# Redesigning a nanobody against a bacterial deaminase

The target is 2-iminobutanoate/2-iminopropanoate deaminase from Aeromonas schubertii. All structures and outcomes here are computed, and none has been measured.

Target sequence: MVAGGVKEQAEQCLKNIKAIIESVDHVIDDVVKVNVFLKNIEDIDAVNEVYATFFPGGVPARRIVGVSALPKDALVQIDVVVSNAEGTPPQA

Starting nanobody: QVQLAESGGGLVQAGGSLRLSCAASGRTDNLYEEGWFRQAPGKERDFVAGIVVRTGYTYYADSVKGRFTITRDNYKNTLYLQMDSLKPEDTAVYYCKGEILDDDTGYLLPVWGQGTLVTVSS

Predicted starting complex, target first:
């Protein structure tokens, strides 16, 4: 079971994603697509508030998907697509 | 189907104030976020301020925090940016951005206004 409410879970998802991206010599600006999976679609505004702290102005396209259940009874799960040659400018 | 129209730009002296407006028309029931961006000559378009439409949660770029205030009149579907203590570096074309939820795909998609020019003279 993932601790915390939907905002805390979304923040942890994005922090984990950022750390993974940086471990392979990318930056958050290299993200070109975000998928957000919500157990409760009503949580979309709360997740968007957290999203804004990582992606101000909603720069990468994001897709919101309502699901009946998530692993470990989570309220939200997030995955990303990262590009080297497409979307955001290269880091170097 | 939503359309955004900015107004209120102009020439102002450093230290002055302007209020920008962005009127949303057409279909607005799927508008989840709005914000302001700006683009100075020769520069990339930069985030200024944003708002989550249904909750009123606001957030700002560090460069404008404390000087700019974003608000929204949900009855008029009009977004505002109050710009105080203006500096020459605030000179830019200011754009209103909306994000609409596409019910068929689940994507939040951008809609942009035409832009309004703000010039801050020293």
């Amino acid at each position: 079971m993932v601790a915390g409410g939907v905002k805390e879970q979304a923040e942890q998802c994005l922090k984990n994603i950022k750390a993974i991206i940086e471990s392979v010599d990318h930056v958050i600006d290299d993200v070109v697509k975000v998928n957000v999976f919500l157990k409760n679609i009503e949580d979309i505004d709360a997740v968007n508030e957290v999203y804004a702290t990582f992606f101000p102005g909603g720069v990468p396209a994001r897709r919101i998907v309502g699901v009946s259940a998530l692993p470990k009874d989570a309220l939200v799960q997030i995955d990303v697509v990262v590009s080297n040659a497409e979307g955001t400018p290269p880091q170097a | 189907q939503v359309q955004l129209a900015e107004s209120g730009g102009g020439l102002v002296q450093a230290g002055g104030s302007l209020r920008l407006s962005c009127a949303a028309s057409g279909r607005t029931d799927n508008l989840y976020e709005e914000g302001w961006f700006r683009q100075a000559p020769g520069k990339e378009r930069d985030f200024v301020a944003g708002i989550v439409v249904r909750t009123g949660y606001t957030y700002y770029a560090d460069s404008v925090k404390g000087r700019f205030t974003i608000t929204r009149d949900n009855y008029k579907n009009t977004l505002y940016l109050q710009m105080d203590s203006l500096k020459p570096e605030d000179t830019a074309v200011y754009y209103c951005k909306g994000e609409i939820l596409d019910d068929d795909t689940g994507y939040l998609l951008p809609v942009w206004g035409q832009g309004t020019l703000v010039t801050v003279s020293s």

Numbering runs sequentially along each chain, without an antibody scheme. Changes always refer to the nanobody.

The starting design lays CDR1 and CDR2 against a helical stretch of the target, from Ile44 to Ala52. Framework residues Phe37 and Phe47 cover the target's Pro56–Gly57 loop. CDR3 runs beside a strand, forming backbone hydrogen bonds with target Arg62 and Ile64. This design is the first template, meaning the best so far, against which changes are judged.

## Design 1

In CDR2, Thr55 goes to Ser and Tyr59 to Arg. The threonine touches target Asp45 and hydrogen-bonds to Glu49, while the tyrosine rests on target Ala52. Predicted binding is much weaker, and no reliable pose emerges. Losing the threonine's methyl or the aromatic ring may loosen the hold on the helix.

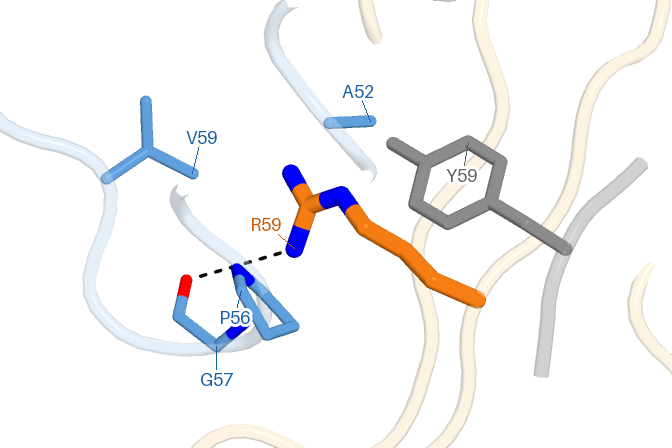
Tyr59 to Arg near target Ala52, Pro56 and Gly57, with the old side chain gray, the new one orange and the target blue. Dashes in these pictures mark polar contacts in a single prediction; only those that persist from model to model count as bonds in the text.

## Design 2

CDR3 takes two changes, Leu101 to Pro and Leu108 to Glu. Leu101 only grazes target Ile44, whereas Leu108 lies against target Arg62 and Ile64. The result is far weaker predicted binding, with an uncertain placement. Glutamate may suit the greasy Ile64 surface poorly, and proline could distort the loop.

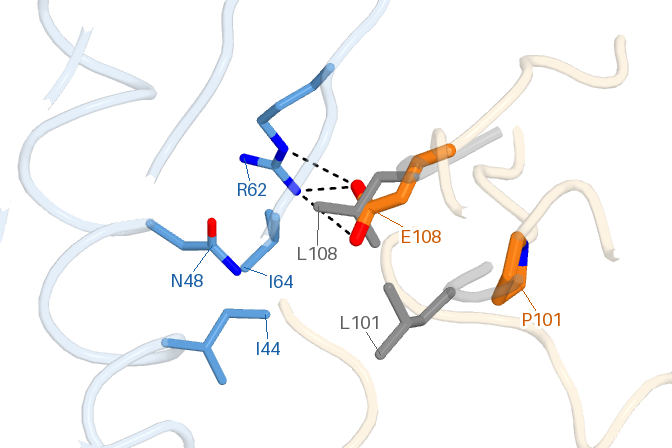
Leu108 to Glu and Leu101 to Pro, with target Ile44, Asn48, Arg62 and Ile64.

## Design 3

Glu99 to Thr is paired with Gly106 to Arg, both in CDR3. Glu99 forms a salt bridge with target Arg62, and Gly106 bonds backbone to backbone with target Ile64. Predicted binding weakens sharply, leaving no dependable pose. Threonine cannot supply the charge pair, and arginine may crowd the strand.

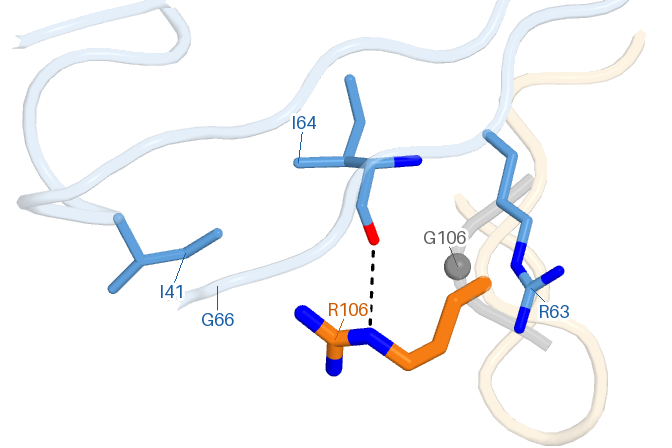
Gly106 to Arg beside target Arg63, Ile64 and Gly66.

## Design 4

The changes are Tyr57 to Phe in CDR2 and Leu108 to Phe in CDR3. Tyr57 leans on target Glu49, and Leu108 covers target Arg62 and Ile64. Predicted binding is stronger, so both carry forward into the new template.

Each phenylalanine keeps its predecessor's partners, including the backbone bond from position 108 to target Arg62. The contacts therefore leave the gain unexplained. A broader nonpolar face at 108 or an unneeded hydroxyl at 57 is plausible, but neither change is tested alone.

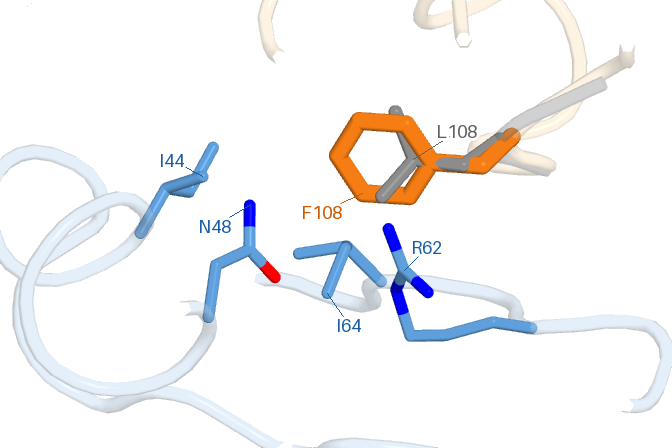
Leu108 to Phe among target Ile44, Asn48, Arg62 and Ile64.

## Design 5

In CDR1, Asp29 becomes Ser and Tyr32 becomes His. Asp29 has no lasting target contact, and Tyr32 sits against target Ile44. This pair gives much weaker predicted binding. His32 hydrogen-bonds to target Asp45 in place of the Ile44 contact, probably a poor trade. Ser29 stays clear of the target, though it could affect loop shape.

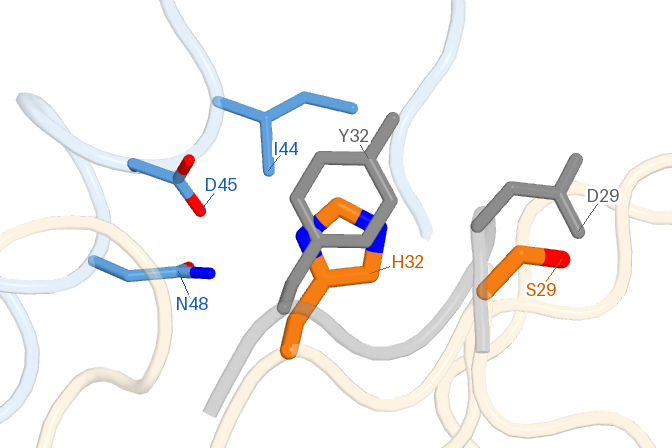
Tyr32 to His and Asp29 to Ser, with target Ile44, Asp45 and Asn48.

## Design 6

Glu33 to Ile in CDR1 accompanies Arg54 to Lys in CDR2. Glu33 hydrogen-bonds to target Asn48 and pairs with Arg62, while Arg54 forms a salt bridge with target Asp45. Predicted binding comes out stronger, and this design becomes the template.

Both salt bridges and the hydrogen bond disappear. Ile33 rests on target Asn48, Lys54 still touches target Asp45, and the nanobody's Val52 now reaches Asn48 too. Burying a charge costs it its water, so nonpolar contact at 33 may be the better bargain, although either change could be responsible.

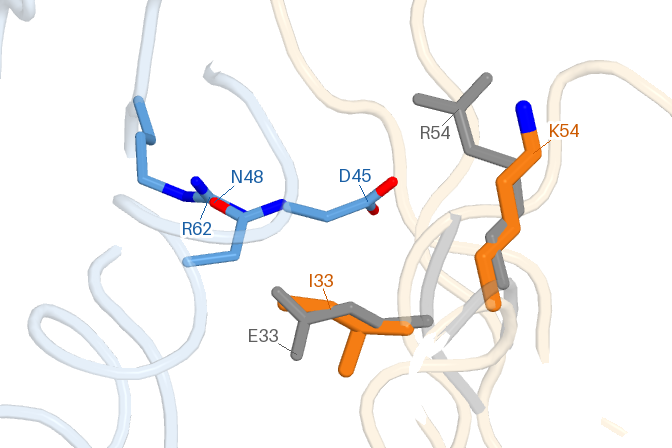
Glu33 to Ile and Arg54 to Lys, with target Asp45, Asn48 and Arg62.

## Design 7

Two tyrosines change: Tyr32 to Lys and Tyr107 to Asp. The first touches target Ile44. The second, in CDR3, hydrogen-bonds to target Lys33 and spreads across Lys33, Arg62 and Arg63. Binding is predicted to be far weaker, and the pose is unresolved. Charged side chains probably cannot replace these broad ring surfaces.

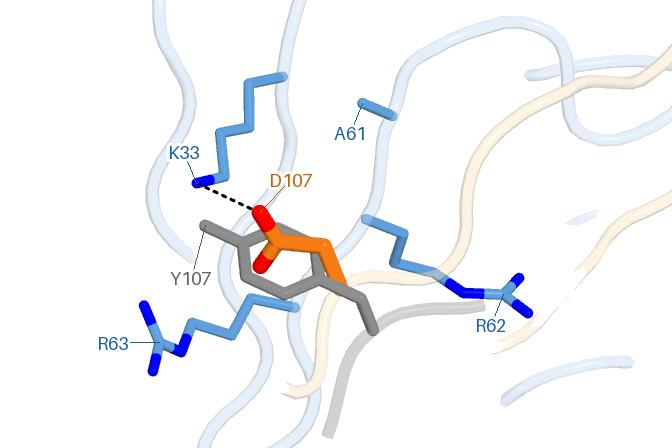
Tyr107 to Asp beside target Lys33, Ala61, Arg62 and Arg63.

## Design 8

Tyr59 changes to Leu and Leu101 to Phe. In the template, Tyr59 covers target Ala52 and Pro56, and Leu101 skims target Ile44. Predicted binding falls a long way.

Leu59 adds target Thr53 to its partners, and Phe101 settles on target Ile44. Elsewhere some contacts form, but Phe47 leaves target Gly57 and Tyr107 leaves target Arg62. The local gains may come at the price of a shifted fit.

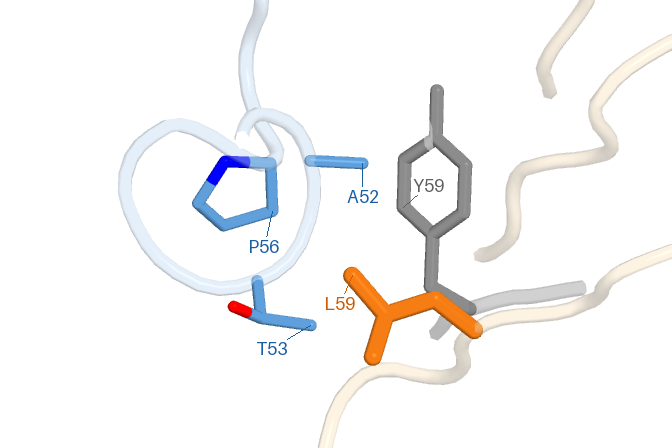
Tyr59 to Leu near target Ala52, Thr53 and Pro56.

## Design 9

Here Phe57 goes to Ser and Tyr107 to Ala. Phe57 spans target Glu49 and Thr53, and Tyr107 lies along target Lys33, Arg62 and Arg63. Much weaker predicted binding follows, without a trustworthy pose. Such small replacements likely leave gaps at both helix and strand.

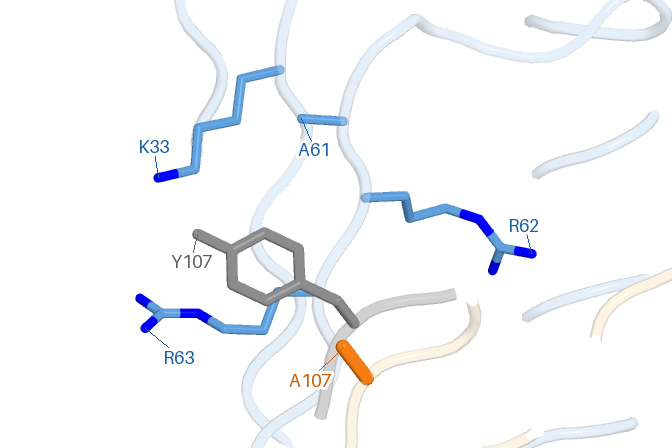
Tyr107 to Ala, overlaid on the template's pose, with target Lys33, Ala61, Arg62 and Arg63.

## Design 10

Asp103 to Tyr joins Tyr107 to Asp in CDR3. Asp103 has no regular target partner, while Tyr107 touches target Lys33, Arg62 and Arg63. Predicted binding is weaker.

Asp107 forms a salt bridge with target Lys33 but gives up the ring's wider contacts, and Tyr103 finds no steady partner. Although the neighborhood is positive, covering its long side chains seems to matter more than matching their charge.

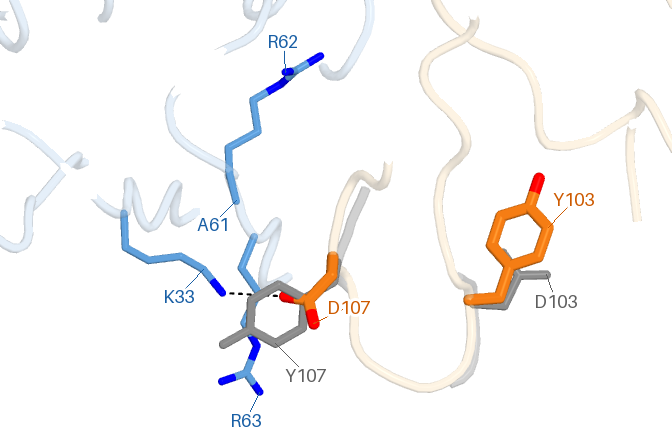
Tyr107 to Asp and Asp103 to Tyr, with target Lys33, Ala61, Arg62 and Arg63.

## Design 11

Val52 to Ala in CDR2 comes with Lys97 to Leu in CDR3. Val52 nestles against target Asp45, Asn48 and Glu49, and Lys97 now only brushes target Gly57. Predicted binding is far weaker, with no convincing placement. Alanine may leave a hollow against the helix, though the lysine's loss could also matter.

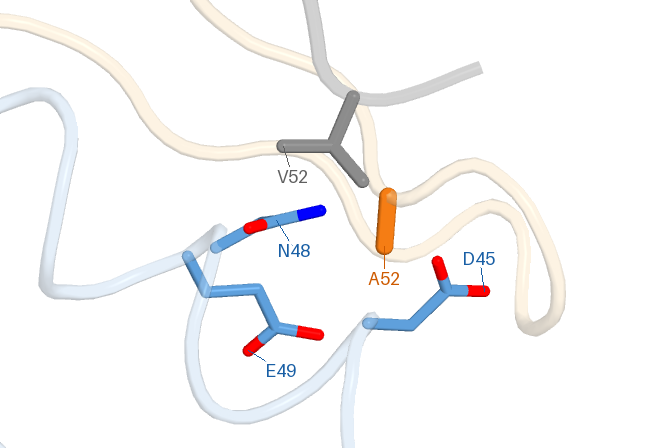
Val52 to Ala facing target Asp45, Asn48 and Glu49.

## Design 12

Lys97 becomes Val and Gly106 becomes Asp. The lysine lies at the edge of target Gly57, and the glycine shares a backbone bond with target Ile64. The design has much weaker predicted binding.

Val97 makes no steady target contact, Asp106 keeps the bond, and Tyr107 gains target Ala61. These contacts do not account for the drop. Taken with design 3, it may mean CDR3 needs glycine's flexibility.

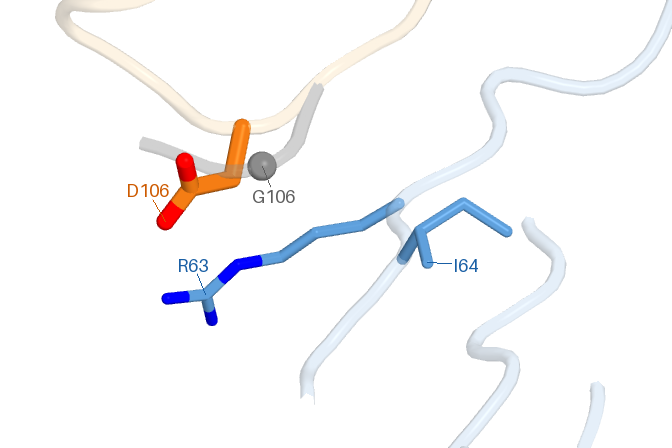
Gly106 to Asp next to target Arg63 and Ile64.

## Design 13

This design combines Thr55 to Ile with Glu99 to Arg. Thr55 hydrogen-bonds to target Glu49, and Glu99 pairs with target Arg62. Predicted binding drops steeply, and the pose becomes uncertain. Isoleucine lacks the hydroxyl, while Arg99 would face a like charge. Either could be costly.

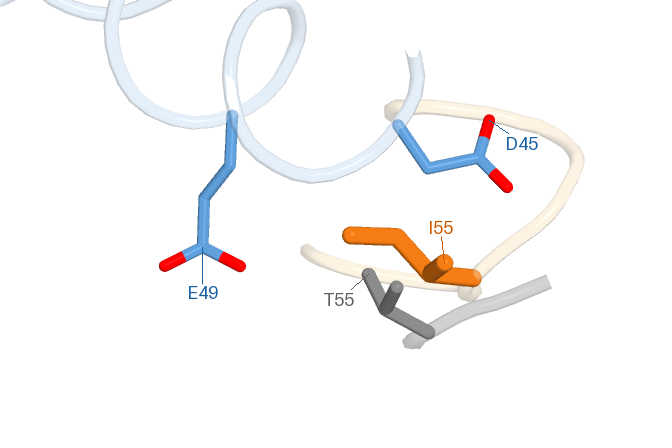
Thr55 to Ile near target Asp45 and Glu49.

## Design 14

In CDR2, Phe57 changes to Arg and Tyr59 to Phe. They touch target Glu49 and Thr53, and target Ala52 and Pro56, respectively. Predicted binding is much weaker.

Arg57 makes a salt bridge with target Glu49 but approaches the positive target Lys7. Phe59 trades target Pro56 for Glu49 and Thr53, while Val52 and Thr55 both lose target Asp45. Repulsion and a displaced loop may outweigh the new charge pair.

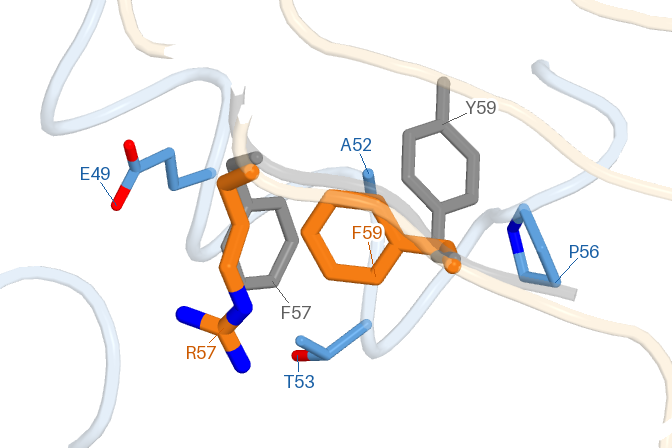
Tyr59 to Phe and Phe57 to Arg, with target Glu49, Ala52, Thr53 and Pro56.

## Design 15

Phe57 to Arg now comes with Phe108 to Leu. Phe57 rests on target Glu49 and Thr53, and Phe108 on target Arg62 and Ile64. The outcome is far weaker predicted binding and no settled pose. Leucine served at 108 in the starting design, so suspicion falls on Arg57, although the smaller side chain at 108 may contribute.

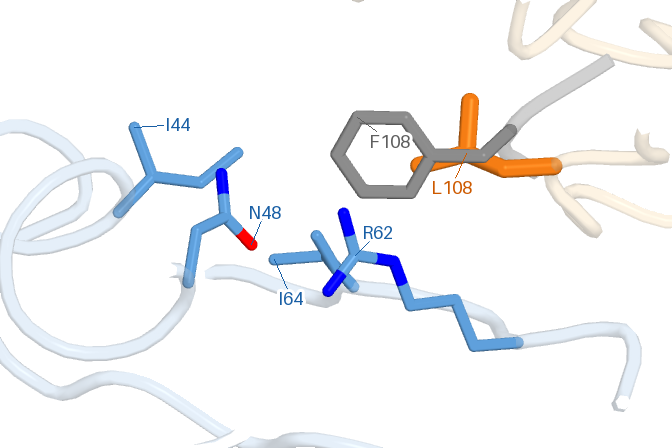
Phe108 to Leu among target Ile44, Asn48, Arg62 and Ile64.

## Design 16

Tyr32 goes to Phe and Tyr107 to Ile. Tyr32 meets target Ile44, while Tyr107 hydrogen-bonds to target Lys33 and covers Arg62 and Arg63. Predicted binding weakens greatly. Phe32 retains target Ile44, but Ile107 keeps only target Arg63, which makes position 107 the likelier cause.

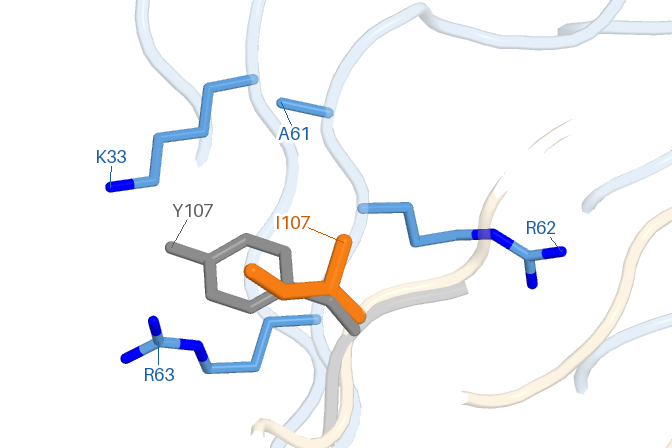
Tyr107 to Ile beside target Lys33, Ala61, Arg62 and Arg63.

## What this target wants

Design 6 is the overall best, carrying Glu33 to Ile, Arg54 to Lys, Tyr57 to Phe and Leu108 to Phe. Its interface is modelled with confidence, and its predicted binding is far stronger than the starting design's.

Final nanobody: QVQLAESGGGLVQAGGSLRLSCAASGRTDNLYIEGWFRQAPGKERDFVAGIVVKTGFTYYADSVKGRFTITRDNYKNTLYLQMDSLKPEDTAVYYCKGEILDDDTGYFLPVWGQGTLVTVSS

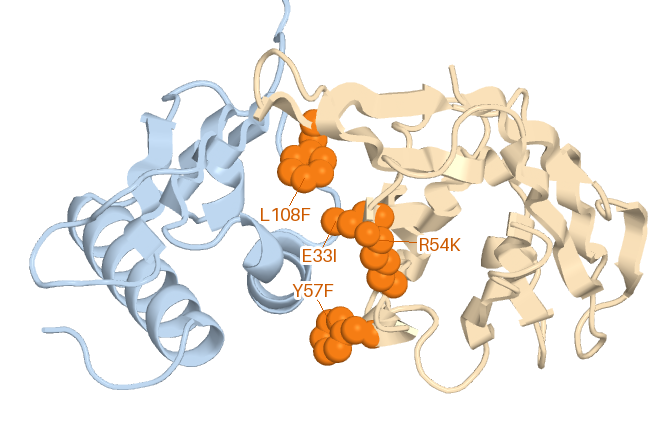
The final complex, with the target pale blue, the nanobody pale orange and side chains that differ from the start as orange spheres.

Because every change came in a pair, single-position preferences are inferences. Along the target's helix, the predictions favor close, largely nonpolar contact from the nanobody's Tyr32, Ile33, Val52, Phe57 and Tyr59. Lys54 lies beside target Asp45, and Thr55 offers a hydroxyl to target Glu49. Framework Phe37 and Phe47, never varied, cover the neighboring loop.

At the strand, they favor Gly106 and Phe108 bonded to the target's backbone, an acidic Glu99 opposite target Arg62, and Tyr107 providing both a ring and a hydroxyl at target Lys33.

They argue against shrinking these contact residues, adding a side chain at 106, or making Lys97 nonpolar. They also discourage trading rings for charges: new salt bridges at nanobody positions 57 and 107 both accompany weaker predicted binding.